# A nanobody against a PIN domain-containing protein

A lone tyrosine, surrounded by aliphatic and acidic side chains, marks a largely helical site on a PIN domain-containing protein from the TACK group of archaea. Every structure and outcome here is a computational prediction, and binding has not been measured.

Target: MPSQMKRRFVDSNIFIYILLKDPRYGTACLRMLERIEKGEDEGVTSTLVVSQVIAHLARRGKDEAIKLFIDYIQEAGIAVMETTFLDFVEAVAEMNRLNLSCSMWDDLVLACQMRRGKVQEIYTNDRDFEKIGWVKPIFP

Starting nanobody: QVQLVESGGGLVRTGGSLRLSCAASGSIVRNNRVKWYRQAPGLQREWIATILRSGGVLYASSVEGRFTGSRENEETVYLYLNNLEPEDTAVYYCEVLIRRPGRSYWGQGTQVTVSS

The two are predicted to dock like this:
Amino acid sequence: MPSQMKRRFVDSNIFIYILLKDPRYGTACLRMLERIEKGEDEGVTSTLVVSQVIAHLARRGKDEAIKLFIDYIQEAGIAVMETTFLDFVEAVAEMNRLNLSCSMWDDLVLACQMRRGKVQEIYTNDRDFEKIGWVKPIFP
Amino acid sequence: QVQLVESGGGLVRTGGSLRLSCAASGSIVRNNRVKWYRQAPGLQREWIATILRSGGVLYASSVEGRFTGSRENEETVYLYLNNLEPEDTAVYYCEVLIRRPGRSYWGQGTQVTVSS
């Protein structure tokens, strides 16, 4: 029987570990994304994540890695959802409803995008996602 | 039928250089990412580089600075191995993933041996 394909959202730290060649996690994160490339997982990310990765690389003067990231995302078969103003509106509402720290606002925007896209699982090293009831973080 | 052929391996002394090739018929190399792996005796296959269709290259930390991937023509991708050390001794493989249907194709490998 074929493996069940799972829809997985990809958080910024996964890309960053690969692009900065993290000796602990870089190869493992690339193997996770290879599951998406092979069609074993259906991969989704968002324009907010793209912005976060670019900003991270820019602050470190990694101009070549920014181009490499954009080239990779275009080739990897990862769907990119647009982050909308309504996602922010929903994130603020959820922050209040769940009584969560405002430091988690980025995580909440992504979680609201995931809900809108009907995605429950996220590849991330950020355990704060465990505080958001409809999101399941997965990390190698 | 997709057939990948690695070539360019050989015996070289420490500090030497080699150029490996990965070739396929048709547009396979041009239209797809090409990944390089190596497998030393008794070890698991290790990813070492991914050459994107755009020509950009992702490298494993173990080979960065010494190995260079490139797309110099439409049928062939190259991996330049410089400043070789005995620890680089391995069979080197290229892989292409054809996303539709999501199947990986591998070459048979080319042996690289680095003597002290």
């Amino acid at each position: 029987m074929p493996s069940q394909m799972k829809r997985r959202f990809v958080d910024s730290n996964i890309f960053i570990y690969i692009l900065l060649k993290d000796p602990r996690y870089g190869t493992a994160c690339l193997r996770m994304l290879e599951r998406i490339e092979k069609g074993e997982d259906e991969g989704v990310t968002s324009t907010l994540v793209v912005s976060q990765v670019i900003a991270h690389l820019a602050r470190r003067g990694k101009d070549e890695a920014i181009k490499l990231f954009i080239d990779y995302i275009q080739e990897a078969g990862i769907a990119v959802m647009e982050t909308t103003f309504l996602d922010f509106v929903e994130a603020v509402a959820e922050m209040n409803r769940l009584n969560l720290s405002c430091s988690m606002w980025d995580d909440l925007v992504l979680a609201c995008q995931m809900r809108r896209g009907k995605v429950q699982e996220i590849y991330t090293n950020d355990r704060d996602f465990e505080k958001i009831g409809w999101v399941k973080p997965i990390f190698p | 039928q997709v057939q990948l052929v690695e070539s360019g391996g050989g015996l070289v002394r420490t500090g030497g250089s080699l150029r490996l090739s990965c070739a396929a018929s048709g547009s396979i190399v041009r239209n797809n990412r090409v990944k390089w792996y190596r497998q030393a005796p008794g070890l698991q296959r290790e990813w070492i580089a991914t050459i994107l269709r755009s020509g950009g290259v992702l490298y494993a930390s173990s080979v960065e600075g010494r190995f260079t991937g490139s797309r110099e023509n439409e049928e062939t991708v190259y991996l330049y191995l410089n400043n070789l050390e005995p620890e680089d001794t391995a069979v080197y493989y290229c892989e292409v993933l054809i996303r539709r249907p999501g199947r990986s194709y591998w070459g048979q490998g080319t042996q690289v041996t680095v003597s002290s």

Numbering is sequential along each chain, not by an antibody scheme. Mutations are always in the nanobody, and each step modifies the parent sequence, the best design so far.

## R33M

Problem: What happens when CDR1 receives R33M?

Solution: Predicted affinity rises. The arginine touches target E37 and hydrogen-bonds to the backbone of target E75, whereas methionine lies against target Y72, E75 and A76. A flexible, nonpolar chain probably suits the tyrosine and alanine better. R33M joins the parent sequence.

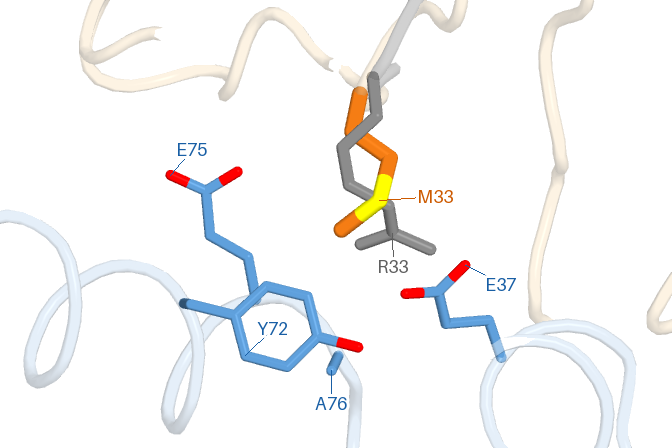
R33M beside target E37, Y72, E75 and A76, with the old side chain gray, the new one orange and target residues blue. Each close-up shows one of several predicted models, with close polar atoms joined by dashes; the text follows the consensus of the predictions, so the two can differ.

## L97F/S104D

Problem: How does the CDR3 pair L97F/S104D fare?

Solution: It is predicted to be beneficial and is carried forward. Leucine contacts target E37 and K38, while phenylalanine rests on K38 alone. Serine only grazes that lysine, but aspartate forms a salt bridge with it. The pair plausibly complements both the lysine's hydrocarbon stem and its charged tip, though neither mutation is tested alone.

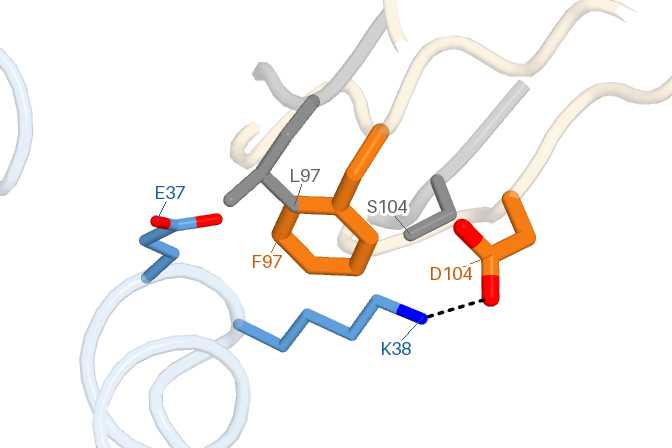
L97F/S104D with target E37 and K38.

## L52F

Problem: What does L52F do in CDR2?

Solution: Predicted binding is weaker. Phenylalanine keeps the leucine's contacts with target L68, D71 and Y72 and adds E75. However, binder M33 leaves target Y72, and binder K35 loses its salt bridge to target E34, suggesting that the ring displaces its neighbors. L52 stays.

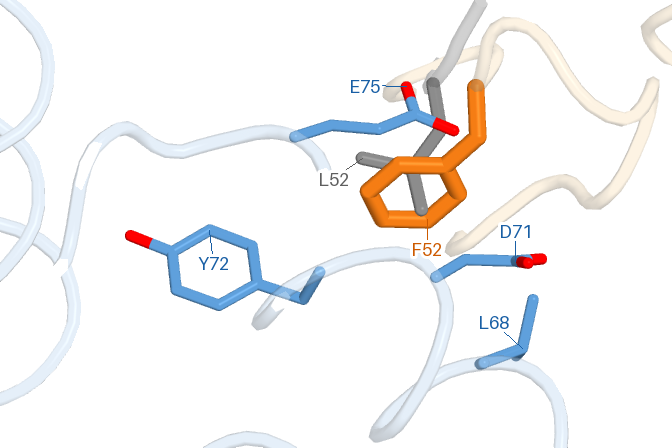
L52F with target L68, D71, Y72 and E75.

## S54D/G56R/L58I/D104Y

Problem: What follows from S54D/G56R/L58I in CDR2 with D104Y in CDR3?

Solution: The calculation strongly disfavors this set, which is dropped. No reliable binding arrangement emerges. In the parent sequence, binder S54 hydrogen-bonds to target D71 and E75, so an aspartate there may be repelled. Tyrosine also cannot replace the salt bridge from binder D104 to target K38. Either could contribute, as could the other mutations.

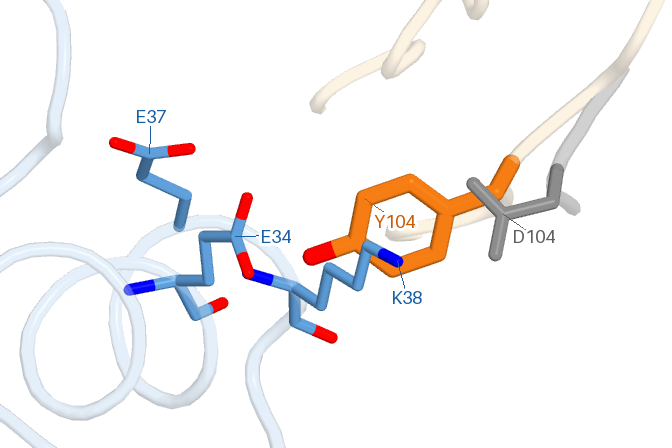
D104Y near target E34, E37 and K38, with the variant laid onto the earlier design's pose.

## S54N/L58F

Problem: How does CDR2 respond to S54N/L58F?

Solution: Predicted affinity falls sharply, and the parent sequence stands. Asparagine retains the serine's hydrogen bond to target D71 but loses those to E75. At position 58, phenylalanine keeps target L68 and Y72 while trading I18 for L19. Both replacements are larger and may fit less well.

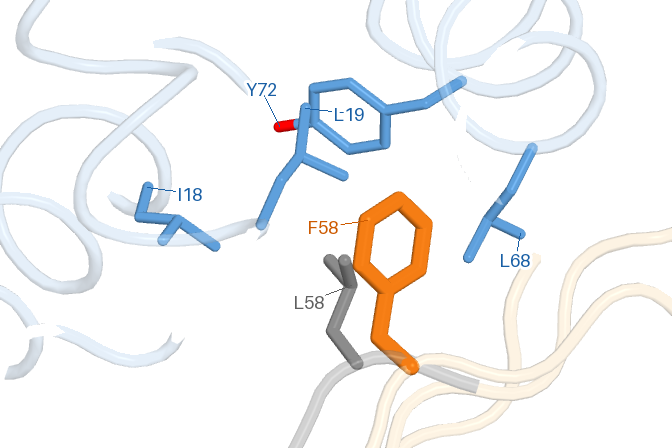
L58F with target I18, L19, L68 and Y72.

## K35Y/R53Y

Problem: What is the effect of K35Y/R53Y, in CDR1 and CDR2?

Solution: The pair is predicted to be highly deleterious and is discarded. The nanobody finds no dependable placement. Binder K35 normally forms salt bridges with target E34 and E37, and binder R53 lies against target E75. Removing positive charges from this acidic neighborhood is a likely cause.

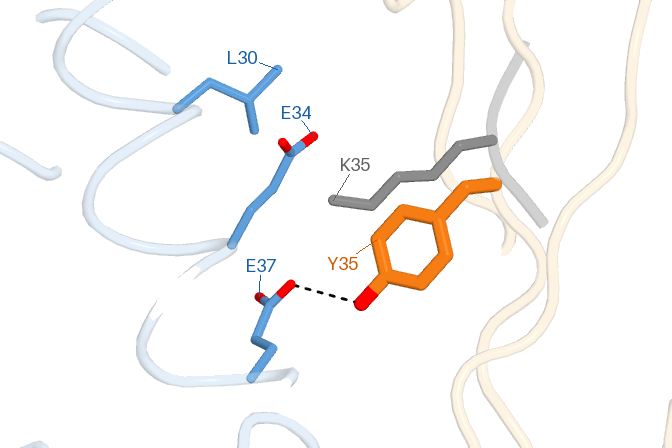
K35Y with target L30, E34 and E37.

## Y59W

Problem: What does the aromatic exchange Y59W do in CDR2?

Solution: It is predicted to impair binding, so Y59 remains. Tyrosine rests against target K21, which tryptophan only brushes. Binder L58 and S61 also lose contact with target I18 and P23, respectively, as though the larger ring shifts this edge of the interface.

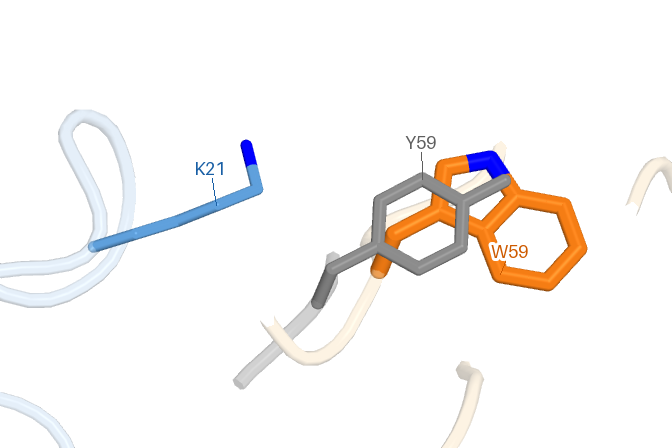
Y59W with target K21.

## S54N/D104M

Problem: How does S54N in CDR2 fare alongside D104M in CDR3?

Solution: Predicted binding is much weaker, and neither is kept. Asparagine again holds target D71 but lets go of E75. Methionine touches target K38 without the aspartate's salt bridge. Both mutations give up polar interactions, and their costs cannot be separated.

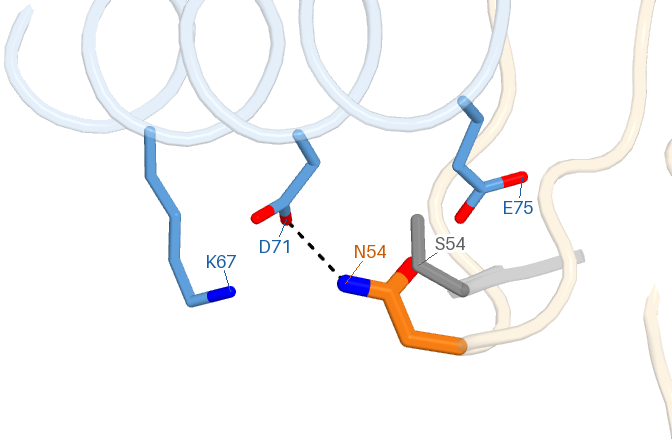
S54N with target K67, D71 and E75.

## R53S/F97L

Problem: What happens with R53S in CDR2 and the reversion F97L in CDR3?

Solution: The pair is predicted to impair binding greatly and is set aside. Serine keeps the backbone hydrogen bond to target E75 and adds its own, but lacks the arginine's charge and packing. Leucine regains target E37 alongside K38, while binder L58 loses target I18 and Y72. The new contacts apparently do not compensate.

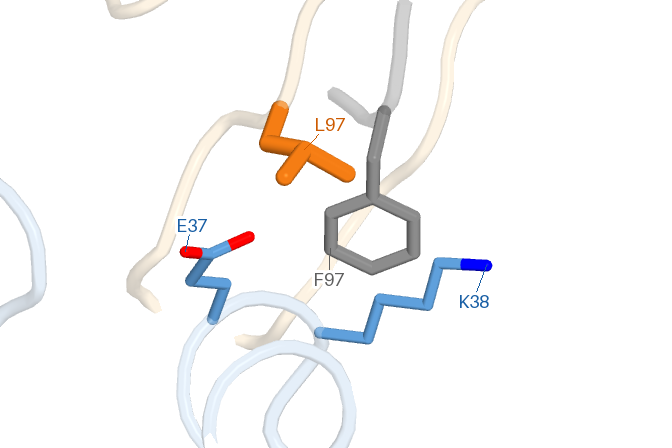
F97L with target E37 and K38.

## K35R/R53G/L58V/D104S

Problem: What results from K35R/R53G/L58V/D104S, spanning all three CDRs?

Solution: Predicted affinity drops steeply, leaving the parent sequence unchanged. Arginine at 35 preserves the salt bridges to target E34 and E37, so the trouble may lie with the shortened side chains. Glycine holds target E75 only through its backbone, valine keeps target L68 but loses I18 and Y72, and serine forfeits the salt bridge to target K38.

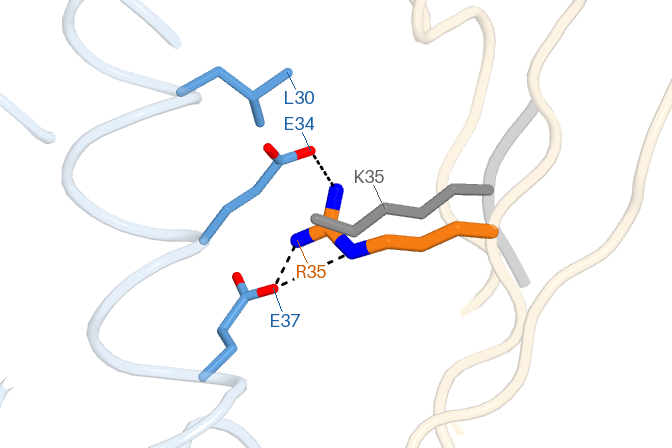
K35R with target L30, E34 and E37.

## L58Q/E95Q/F97G/R99K

Problem: How does L58Q in CDR2 fare with E95Q/F97G/R99K in CDR3?

Solution: The calculation disfavors the combination, and it is not retained. Q58 hydrogen-bonds to the backbone of target I18 and keeps L68, but loses the leucine's packing against I18 and Y72. Target K38 loses both its salt bridge with binder E95 and the ring of binder F97. K99 hydrogen-bonds to the target backbone at I36, A76 and G77, where arginine reaches I36, E37 and A76. Reduced nonpolar contact may be part of the cost.

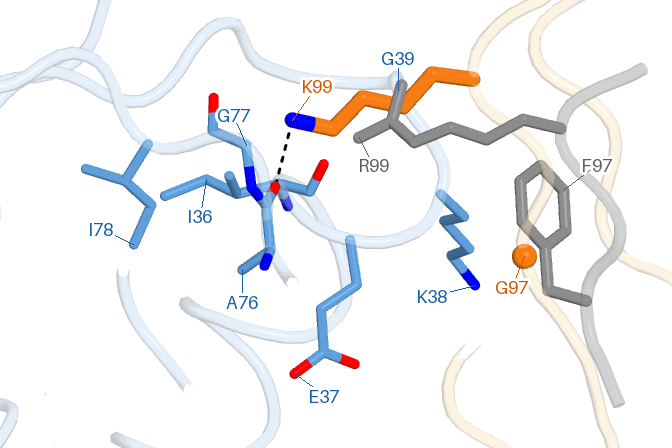
R99K/F97G with target I36, E37, K38, G39, A76, G77 and I78.

## I28V/E95D/R99K/P101E

Problem: What comes of I28V in CDR1 with E95D/R99K/P101E in CDR3?

Solution: The set is predicted to improve binding, and all four mutations enter the parent sequence. The contacts do not explain why. Positions 28 and 101 make no consistent contact before or after, D95 loses the glutamate's salt bridge to target K38, and K99 merely skims target E37, giving up the arginine's hydrogen bonds to the target backbone.

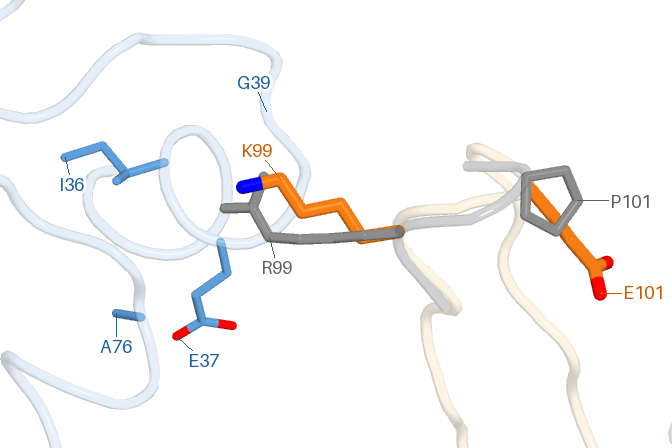
R99K/P101E with target I36, E37, G39 and A76.

## L52A

Problem: What does L52A do in CDR2?

Solution: Predicted binding is far weaker, so leucine stays. The complex has no well-defined arrangement. Alanine is probably too short to fill the space against target L68, D71 and Y72. Together with L52F, this suggests a position that needs nonpolar bulk of a particular size.

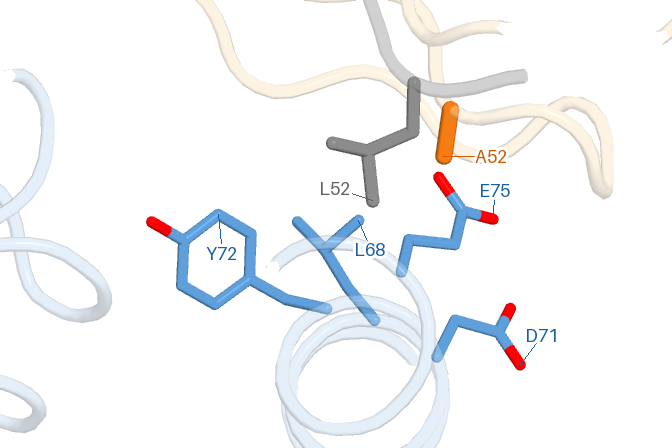
L52A with target L68, D71, Y72 and E75.

## K35Y/S54D/G56I/F97S

Problem: What is the outcome of K35Y/S54D/G56I/F97S, spread across the CDRs?

Solution: It is predicted to be severely deleterious and is rejected. No trustworthy pose appears. The set removes the charge facing target E34 and E37, puts an acid beside target D71 and E75, and takes the ring away from target K38. No single mutation can be blamed.

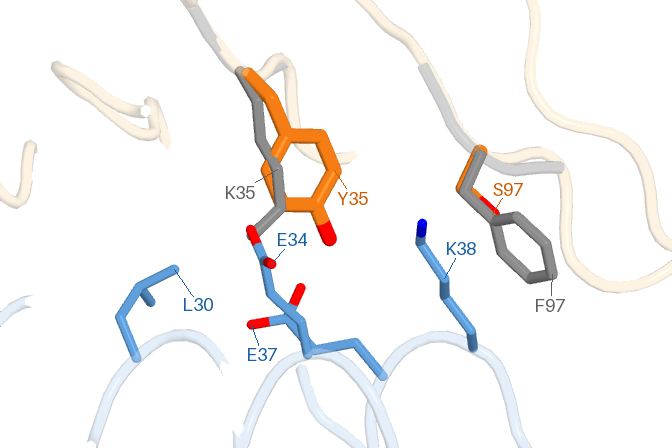
K35Y/F97S near target L30, E34, E37 and K38, with the variant laid onto the earlier design's pose.

## K35L/S54D/V57M/F97M

Problem: How does K35L/S54D/V57M/F97M, also involving every CDR, compare?

Solution: Predicted affinity falls markedly, and the parent sequence is retained. Placement is again uncertain. Leucine cannot reproduce the salt bridges of binder K35, and the methionines replace a valine that grazes target L68 and the ring on target K38. Every variant containing S54D lacks a reliable pose, consistent with charge repulsion, although that mutation never appears alone.

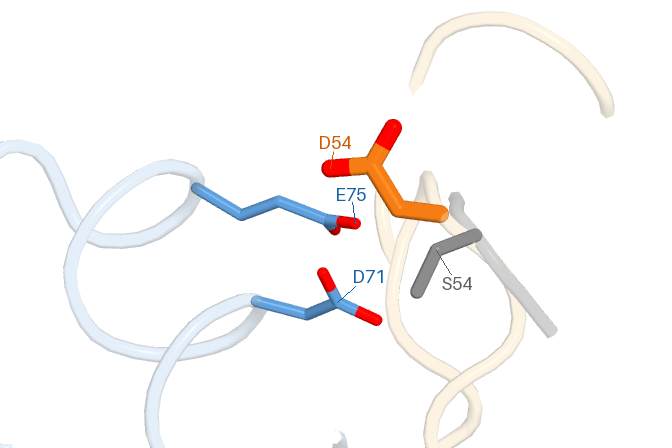
S54D near target D71 and E75, with the variant laid onto the earlier design's pose.

## What the predictions favor

The best design carries I28V/R33M/E95D/L97F/R99K/P101E/S104D. Its predicted binding is far stronger than that of the starting nanobody, and its interface is modelled with confidence.

Final nanobody: QVQLVESGGGLVRTGGSLRLSCAASGSVVRNNMVKWYRQAPGLQREWIATILRSGGVLYASSVEGRFTGSRENEETVYLYLNNLEPEDTAVYYCDVFIKREGRDYWGQGTQVTVSS

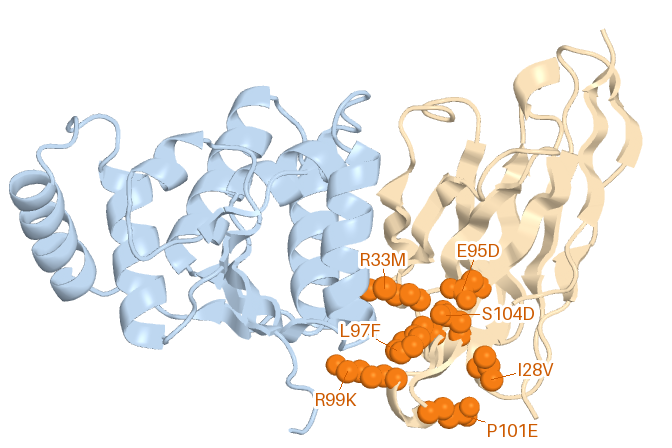
The whole final complex, with the target pale blue, the binder pale orange and side chains that differ from the start as orange spheres.

The predictions favor medium-sized nonpolar side chains around target Y72. Single mutations support methionine at binder position 33 and leucine at 52, and combined mutations suggest keeping leucine at 58, against target I18 and L68.

The target's charges appear to want complementary partners: binder K35 for target E34 and E37, binder R53 and the small hydroxyl of S54 for target E75 and D71, and binder F97 with D104 for target K38. At the edge, tyrosine at binder position 59 suits target K21.

The calculations argue against enlarging or shrinking binder L52 and against tryptophan at 59. With less certainty, because these changes come only in combinations, they also argue against aspartate or asparagine at 54 and against removing the charges at 35, 53 and 104.